Client: The target is a STAS domain-containing protein from Shewanella, possibly one domain of it: MAVQVERKANFLILTFSDELNIFTVREHWEVLMALRGEPVSQLLVDVSAVTDLDTAGIQLLAWFCHQLPVEESRQFLGGDNPVVSRLVTLFSPEAPSLAAWLGNQETQ

The starting binder is a nanobody: QVQLVESGGGLVQPGGRLRLSCAASGFTSNSYLMQWYRQSPGTERELVAAILSSGTILDYGDSVKGRFTISRDNAKTTVYLEMNSLKPEDTATYYCSAYVGARDYWGRGTQVTVSS

Predicted starting complex, target first:
């Protein structure tokens, strides 16, 4: 299922559910491309309902964090999701949270 | 089974103050979004404030900025809304809401009435 986009008053929520992997990244990418160029004040990315995540999925998240201008903050729900934390720990033992890992990838 | 229970509503004079509480239970994640909404009869619900379980504040509604403060006590799993300088326009049912895992959870609401 493609990523769900919900616009609250002053922040945007992106919710990934089920598979975020090589088989689904195209669907997600098409939705995320439509958001490109729309500046937001705050962004909340929810990965708490993801049941399958691979390298392609996490690279999509890193790519999108680079593409969307966010004026105030970018935050994550579900960094403690074992599916997510296990993969982050495997590829980056010194930065064991999703937020820290994505921050390093953005070269901010 | 997530449960959200609001308390602290009541009748207060203009210029007064109230503190609302939202006690949360039943979460399986320690990362979730908590929100306060309010609704007056004949209007749509409006976001009042939003805070993450980390303590990061995401938003205050424009009409309450500078007067209301959202905070949380993770040990008690409780979110607060401190309301100062209350105006008759703040009269509404205030709802606590939680968001995680593509689901919204709602409390039953607590009434706040600001009147002479």
């Amino acid at each position: 299922m493609a990523v769900q986009v919900e616009r609250k008053a002053n922040f945007l929520i992106l919710t990934f559910s089920d598979e975020l992997n090589i088989f689904t990244v195209r669907e997600h990418w098409e939705v995320l491309m439509a958001l490109r160029g729309e500046p937001v004040s705050q962004l909340l990315v929810d990965v708490s309902a993801v049941t399958d995540l691979d390298t392609a999925g996490i690279q999509l998240l890193a790519w999108f964090c680079h593409q969307l201008p966010v004026e105030e903050s970018r935050q994550f729900l579900g960094g403690d999701n074992p599916v997510v934390s296990r993969l982050v720990t495997l590829f980056s033992p010194e930065a064991p949270s999703l937020a820290a890992w994505l921050g390093n990838q953005e070269t901010q | 089974q997530v449960q959200l229970v609001e308390s602290g509503g009541g009748l207060v004079q203009p210029g007064g103050r109230l503190r609302l509480s939202c006690a949360a239970s039943g979460f399986t994640s320690n990362s979730y979004l908590m929100q306060w909404y309010r609704q007056s009869p004949g209007t749509e619900r409006e976001l009042v404030a939003a805070i993450l379980s980390s303590g990061t504040i995401l938003d205050y509604g424009d009409s309450v900025k500078g007067r209301f403060t959202i905070s949380r006590d993770n040990a008690k799993t409780t979110v607060y809304l401190e309301m100062n300088s209350l105006k008759p326009e703040d009269t509404a049912t205030y709802y606590c809401s939680a968001y995680v895992g593509a689901r919204d959870y709602w409390g039953r609401g607590t009434q706040v009435t600001v009147s002479s």

What does the site look like?

Consultant: All structures and outcomes here are computed, not measured. Numbering runs sequentially along each chain, without an antibody scheme.

The target's strands present hydrophobic Phe11, Ile13, Leu44 and Leu77 among polar residues such as Glu6, Gln42 and Asp46, with loops alongside. Binder Leu33, Ala50, Leu58 and Asp59 gather around target Phe11, while binder Leu52 rests against target Leu44 and Gln75. In CDR3, binder Tyr99 lies against target Ile13 and Asp46.

Client: In the first trial, does Ser31Asp reduce the binder's predicted affinity?

Consultant: No, affinity seems to increase, and this becomes the running best. In CDR1, serine only grazes the target stretch around Leu77. Aspartate settles against that leucine and hydrogen-bonds to the backbone of target Gly78. A carboxylate is a good acceptor for backbone NH groups, which may outweigh having acidic target Asp80 nearby.

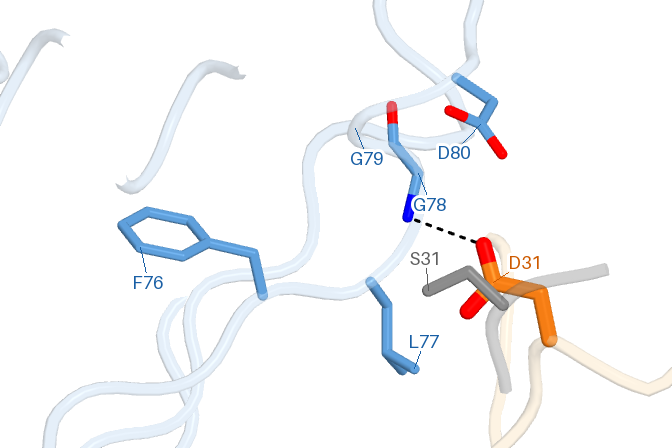
Ser31Asp beside target Leu77, Gly78 and Asp80, with the old side chain gray, the new one orange and target residues blue. Dashes in these pictures mark polar contacts in a single prediction; some don't hold up in repeat predictions, and the text doesn't count them.

Client: Would the running best bind better or worse after Ile57Leu + Leu58Tyr?

Consultant: Far worse, the prediction suggests, with no reliable placement on the target. Both CDR2 residues had backbone hydrogen bonds to target Gln42, and Leu58 also nestled against target Phe11 and Leu44. Tyrosine may be too bulky there, though this pair cannot separate the edits.

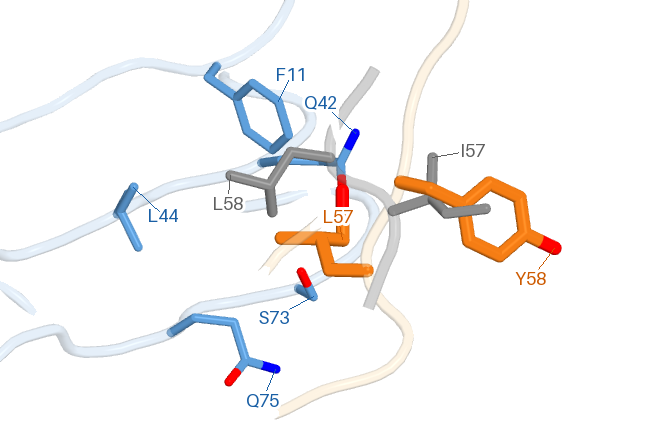
Ile57Leu + Leu58Tyr near target Phe11, Gln42 and Leu44.

Client: In which direction does Tyr32Ser shift affinity?

Consultant: Downward; predicted affinity drops. Either side chain at this CDR1 position only brushes target Leu77. Binder Tyr99 gains contacts, but CDR2 loses some with target Asn10, Gln42 and Leu44. The ring may support the binder's loops, since direct contact explains little.

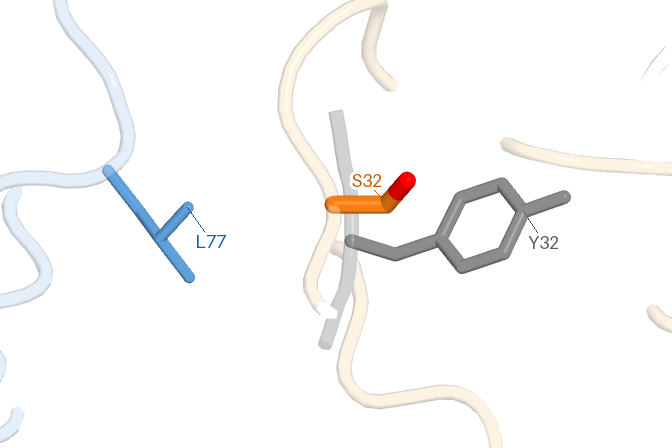
Tyr32Ser beside target Leu77.

Client: Is binding increased, decreased or unchanged by Asn30Lys + Tyr32Ser?

Consultant: Decreased, as modelled. Asn30 had no steady target contact, and lysine merely skims target Asp80, forming no salt bridge. CDR1 gains hydrogen bonds, but CDR2 again loses contacts with target Gln42 and Leu44. Lysine does not appear to make up for removing Tyr32.

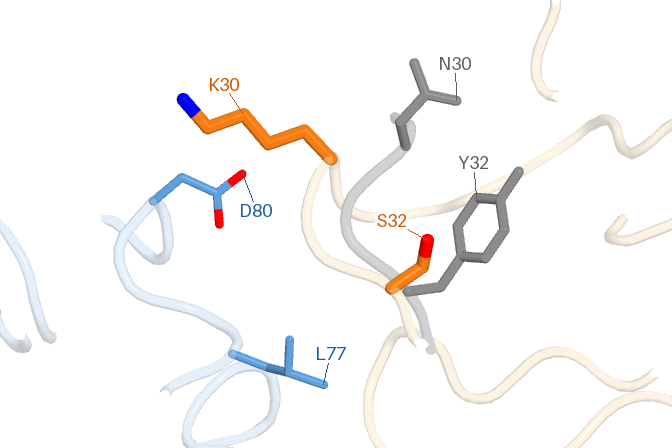
Asn30Lys + Tyr32Ser near target Leu77 and Asp80.

Client: Does Gly101Arg + Asp104Tyr reduce affinity?

Consultant: No, predicted affinity rises, and both CDR3 edits join Asp31 in the running best. Asp104 sat near the like charge of target Glu6, whereas tyrosine lies against that glutamate and hydrogen-bonds to it. Arg101 gives up glycine's backbone bonds to target Asp46 and Ser48, keeping only light contact. CDR1 also gains bonds to target Gly79 and Asp80. Relieving the repulsion is a plausible cause, but neither edit appears alone.

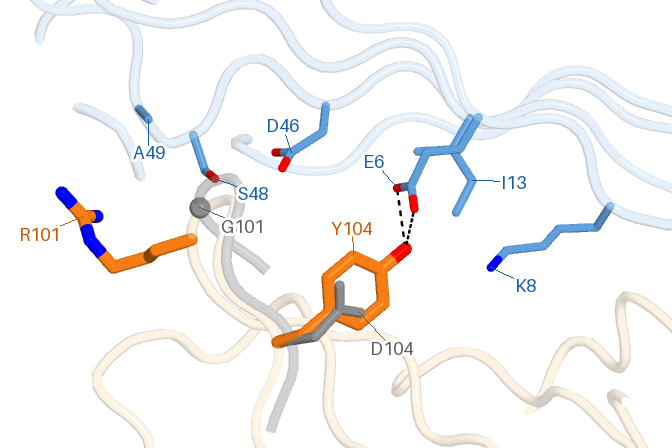
Gly101Arg + Asp104Tyr with target Glu6, Asp46 and Ser48.

Client: Would it bind better or worse after Leu33Phe + Leu58Val?

Consultant: Much worse, by prediction. In CDR1, position 33 trades target Phe11 for Ile13 and Leu44, while Val58 keeps leucine's partners. Binder Leu47 and Ala50 also lose touch with target Phe11. The cluster around that ring seems to loosen, and either edit could be responsible.

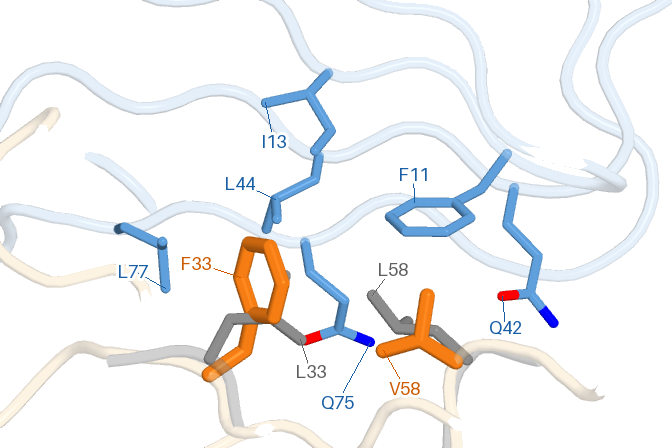
Leu33Phe + Leu58Val among target Phe11, Ile13, Gln42 and Leu44.

Client: Which way does Gln35Asp + Asp59Ser move affinity?

Consultant: Neither way; predicted affinity is about level, so the running best stands. Gln35 hardly reached target Lys8, and aspartate forms a salt bridge with it. Ser59 keeps a hydrogen bond to target Asn10 and contact with Phe11, but loses aspartate's bond to the Asn10 backbone. Gains and losses may cancel.

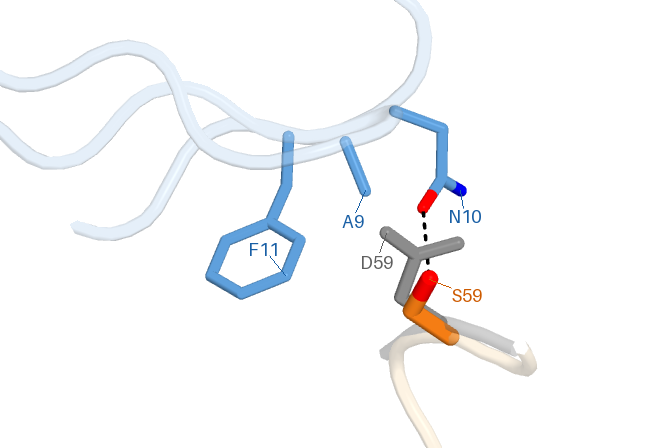
Asp59Ser beside target Ala9, Asn10 and Phe11.

Client: How would you classify the effect of Asp31His + Leu58Phe on binding?

Consultant: Greatly decreased in the prediction, which finds no convincing complex. Histidine removes the carboxylate that bonded to the backbone of target Gly78 and Gly79, while phenylalanine adds a rigid ring beside target Phe11. Either could be costly.

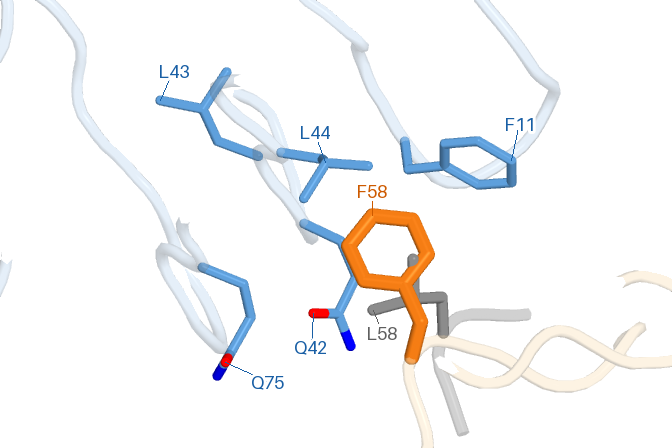
Leu58Phe near target Phe11, Gln42 and Leu44.

Client: Does Leu58Tyr alone reduce affinity?

Consultant: Yes, predicted affinity falls sharply, and the binder's position becomes uncertain. Leucine sat against target Phe11 with its backbone bonded to target Gln42. Tyrosine is enough to upset this, perhaps because a long, flat side chain cannot fit where a branched aliphatic one does.

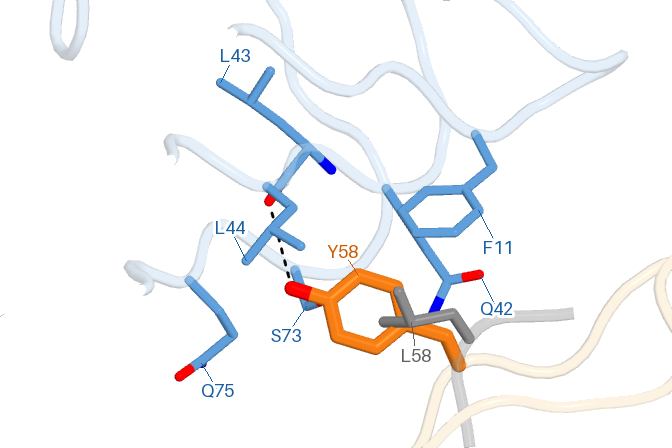
Leu58Tyr with target Phe11, Gln42 and Leu44.

Client: Would binding be better or worse after Asp59Asn + Tyr99Phe?

Consultant: Far worse, apparently, and the modelled binder shifts. Asp59 had hydrogen-bonded to target Asn10, and Tyr99 to target Thr15 and Asp46. Now Asn59 meets target Phe91, and Phe99 meets target Gln59 and Leu60. Losing the hydroxyl, the charge or both may release the original arrangement.

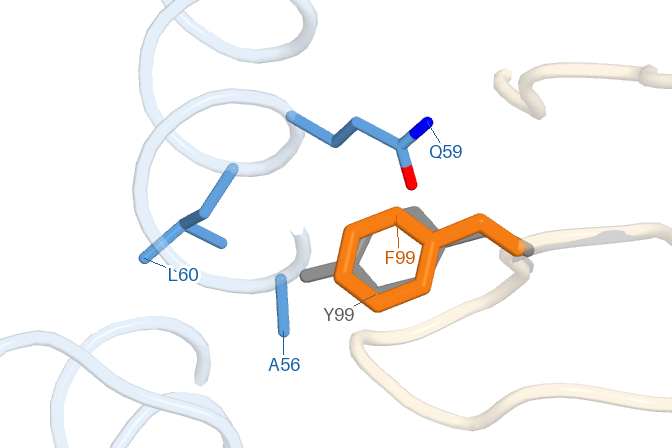
Tyr99Phe near target Ala56, Gln59 and Leu60, with the old binder laid onto the new pose.

Client: In which direction does Leu58Pro shift affinity?

Consultant: Steeply downward, as computed, with no dependable binding position. Proline has no backbone NH and constrains the chain, so it could disrupt the bond to target Gln42. It also offers less reach toward target Phe11.

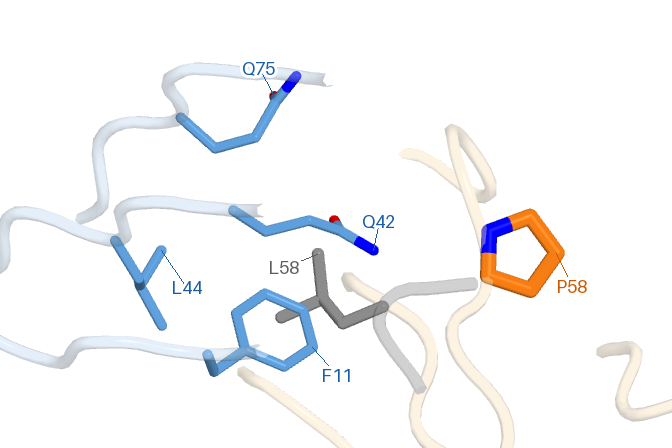
Leu58Pro near target Phe11, Gln42 and Leu44.

Client: Is binding increased, decreased or unchanged with Leu58Phe + Ala102Leu?

Consultant: Heavily decreased, in prediction, and the complex is again ill-defined. Ala102 in CDR3 bonded to target Asp46 through its backbone, and leucine might crowd that approach. But another ring replacing Leu58 beside target Phe11 could account for the whole loss.

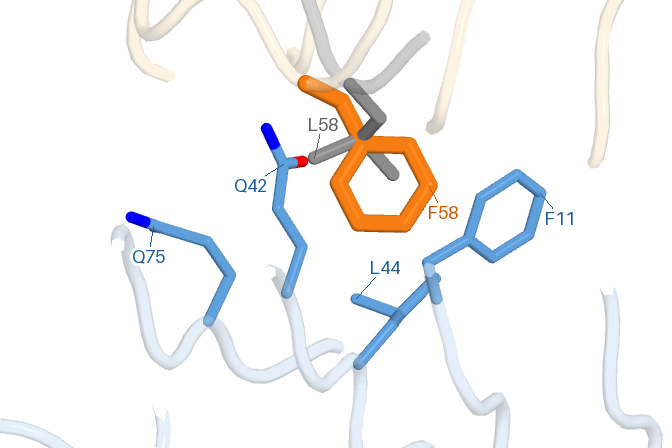
Leu58Phe beside target Phe11, Gln42 and Gln75.

Client: Does Leu58Pro + Asp59Leu reduce affinity?

Consultant: Yes, a large drop is predicted, with no trustworthy placement. Leucine's side chain cannot replace the hydrogen bonds from Asp59 to target Asn10. Proline alone already has this effect, so leucine's share is unknown.

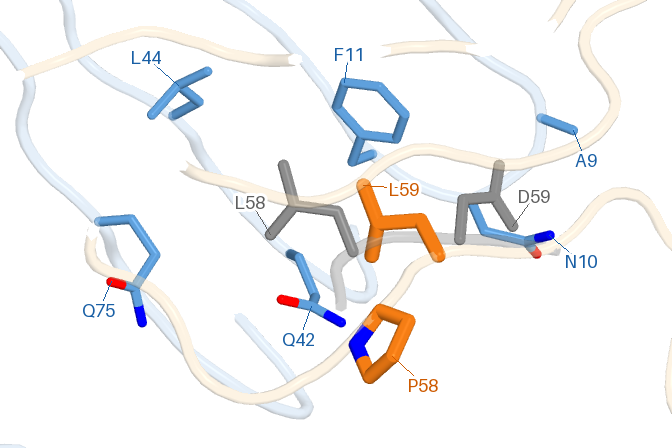
Leu58Pro + Asp59Leu near target Asn10, Phe11 and Gln42, with the variant laid onto the earlier design's pose.

Client: Would it bind better or worse with Leu33Phe + Leu58Tyr?

Consultant: It is expected to bind much worse, and no clear arrangement emerges. Both leucines touched target Phe11, and two rings may overfill that space. Since Leu58Tyr alone is so damaging, this says little about Phe33.

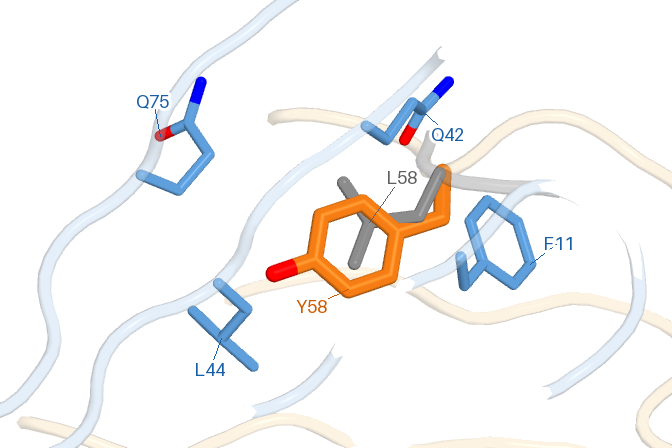
Leu58Tyr among target Phe11, Leu44 and Gln75.

Client: Which way does Asn30Arg push affinity?

Consultant: Neither way; predicted affinity holds, and the edit is not kept. Both residues hydrogen-bond to target Asp80 through their backbone, which probably makes the side chain unimportant. Arginine forms no salt bridge despite the nearby acid.

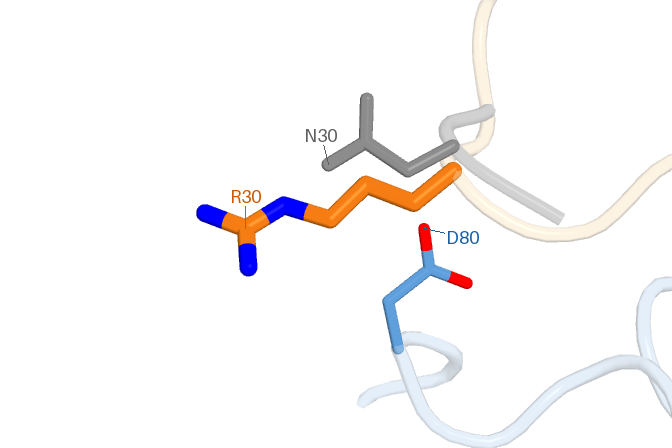
Asn30Arg beside target Asp80.

Client: How would you classify the effect of Asp31Asn + Ile57Thr?

Consultant: Predicted binding is decreased. Asn31 still leans on target Leu77 but loses the bonds to the backbone of target Gly78 and Gly79. Position 57 only grazes target Gln42 either way. That points toward the carboxylate mattering, though threonine's effect is not separated.

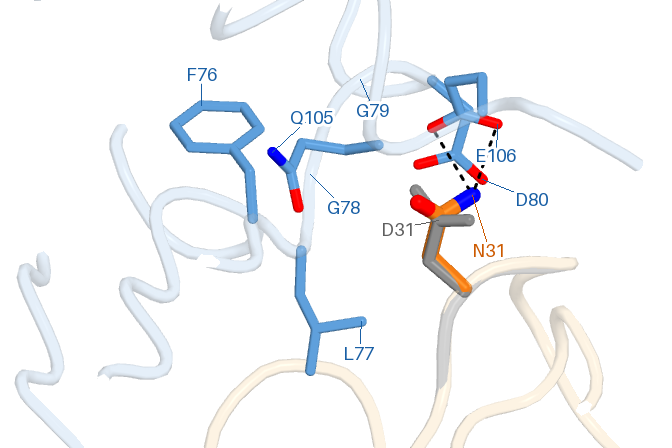
Asp31Asn alongside target Leu77, Gly78, Gly79 and Asp80.

Client: Does Leu52His reduce affinity?

Consultant: Yes, and substantially, as modelled. This CDR2 leucine lay against target Leu44 and Gln75. Histidine keeps the Gln75 contact and adds a hydrogen bond to the backbone of target Phe76, but leaves Leu44. The new bond seems a poor exchange for hydrophobic contact.

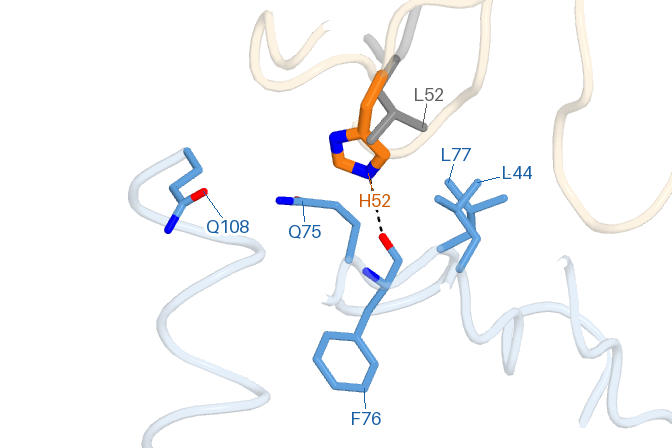
Leu52His with target Leu44, Gln75 and Phe76.

Client: Would it bind better or worse after Ser29Asn?

Consultant: Neither; predicted binding is similar, so the running best stays. Serine's hydrogen bond to target Asp80 disappears, as does that of binder Asn30, and asparagine just brushes target Ser48. Binder Arg101 gains contact with target Ala49, which may compensate, or those bonds may contribute little.

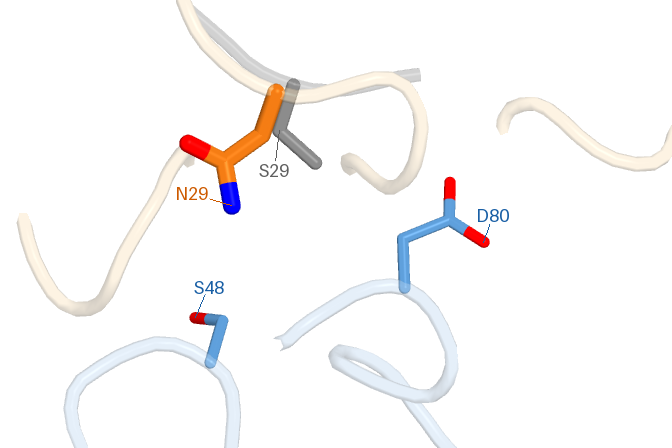
Ser29Asn near target Ser48 and Asp80.

Client: Which design comes out best overall?

Consultant: The one carrying Ser31Asp + Gly101Arg + Asp104Tyr: QVQLVESGGGLVQPGGRLRLSCAASGFTSNDYLMQWYRQSPGTERELVAAILSSGTILDYGDSVKGRFTISRDNAKTTVYLEMNSLKPEDTATYYCSAYVRARYYWGRGTQVTVSS

It is predicted to bind far better than the start, with moderate confidence in the modelled interface.

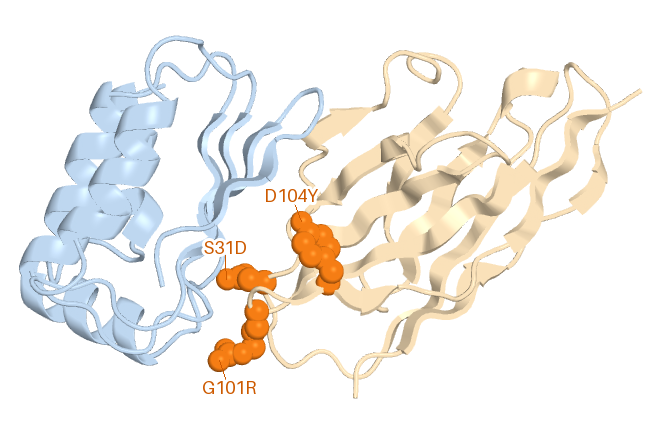
The whole final complex, with the target pale blue, the binder pale orange and side chains that differ from the start as orange spheres.

Client: What does this target want from a binder?

Consultant: The predictions favor a close-fitting aliphatic cluster over target Phe11 and Leu44, with binder Leu58 and Leu52 best supported and Leu33 alongside. Around it they favor well-placed polar groups: Asp31 at the backbone of target Gly78 and Gly79, Tyr99 at target Thr15 and Asp46, and a hydrogen-bonding side chain at 59 for target Asn10. Facing target Glu6, they favor Tyr104 over an acid, though only as a pair with Arg101. Binder Tyr32 is worth keeping despite its slight contact, while positions 29 and 30 look more tolerant.

The changes to avoid are aromatics or proline at 58, histidine at 52 and serine at 32. An added salt bridge or hydrogen bond does not by itself ensure better predicted binding, especially if it displaces hydrophobic contact.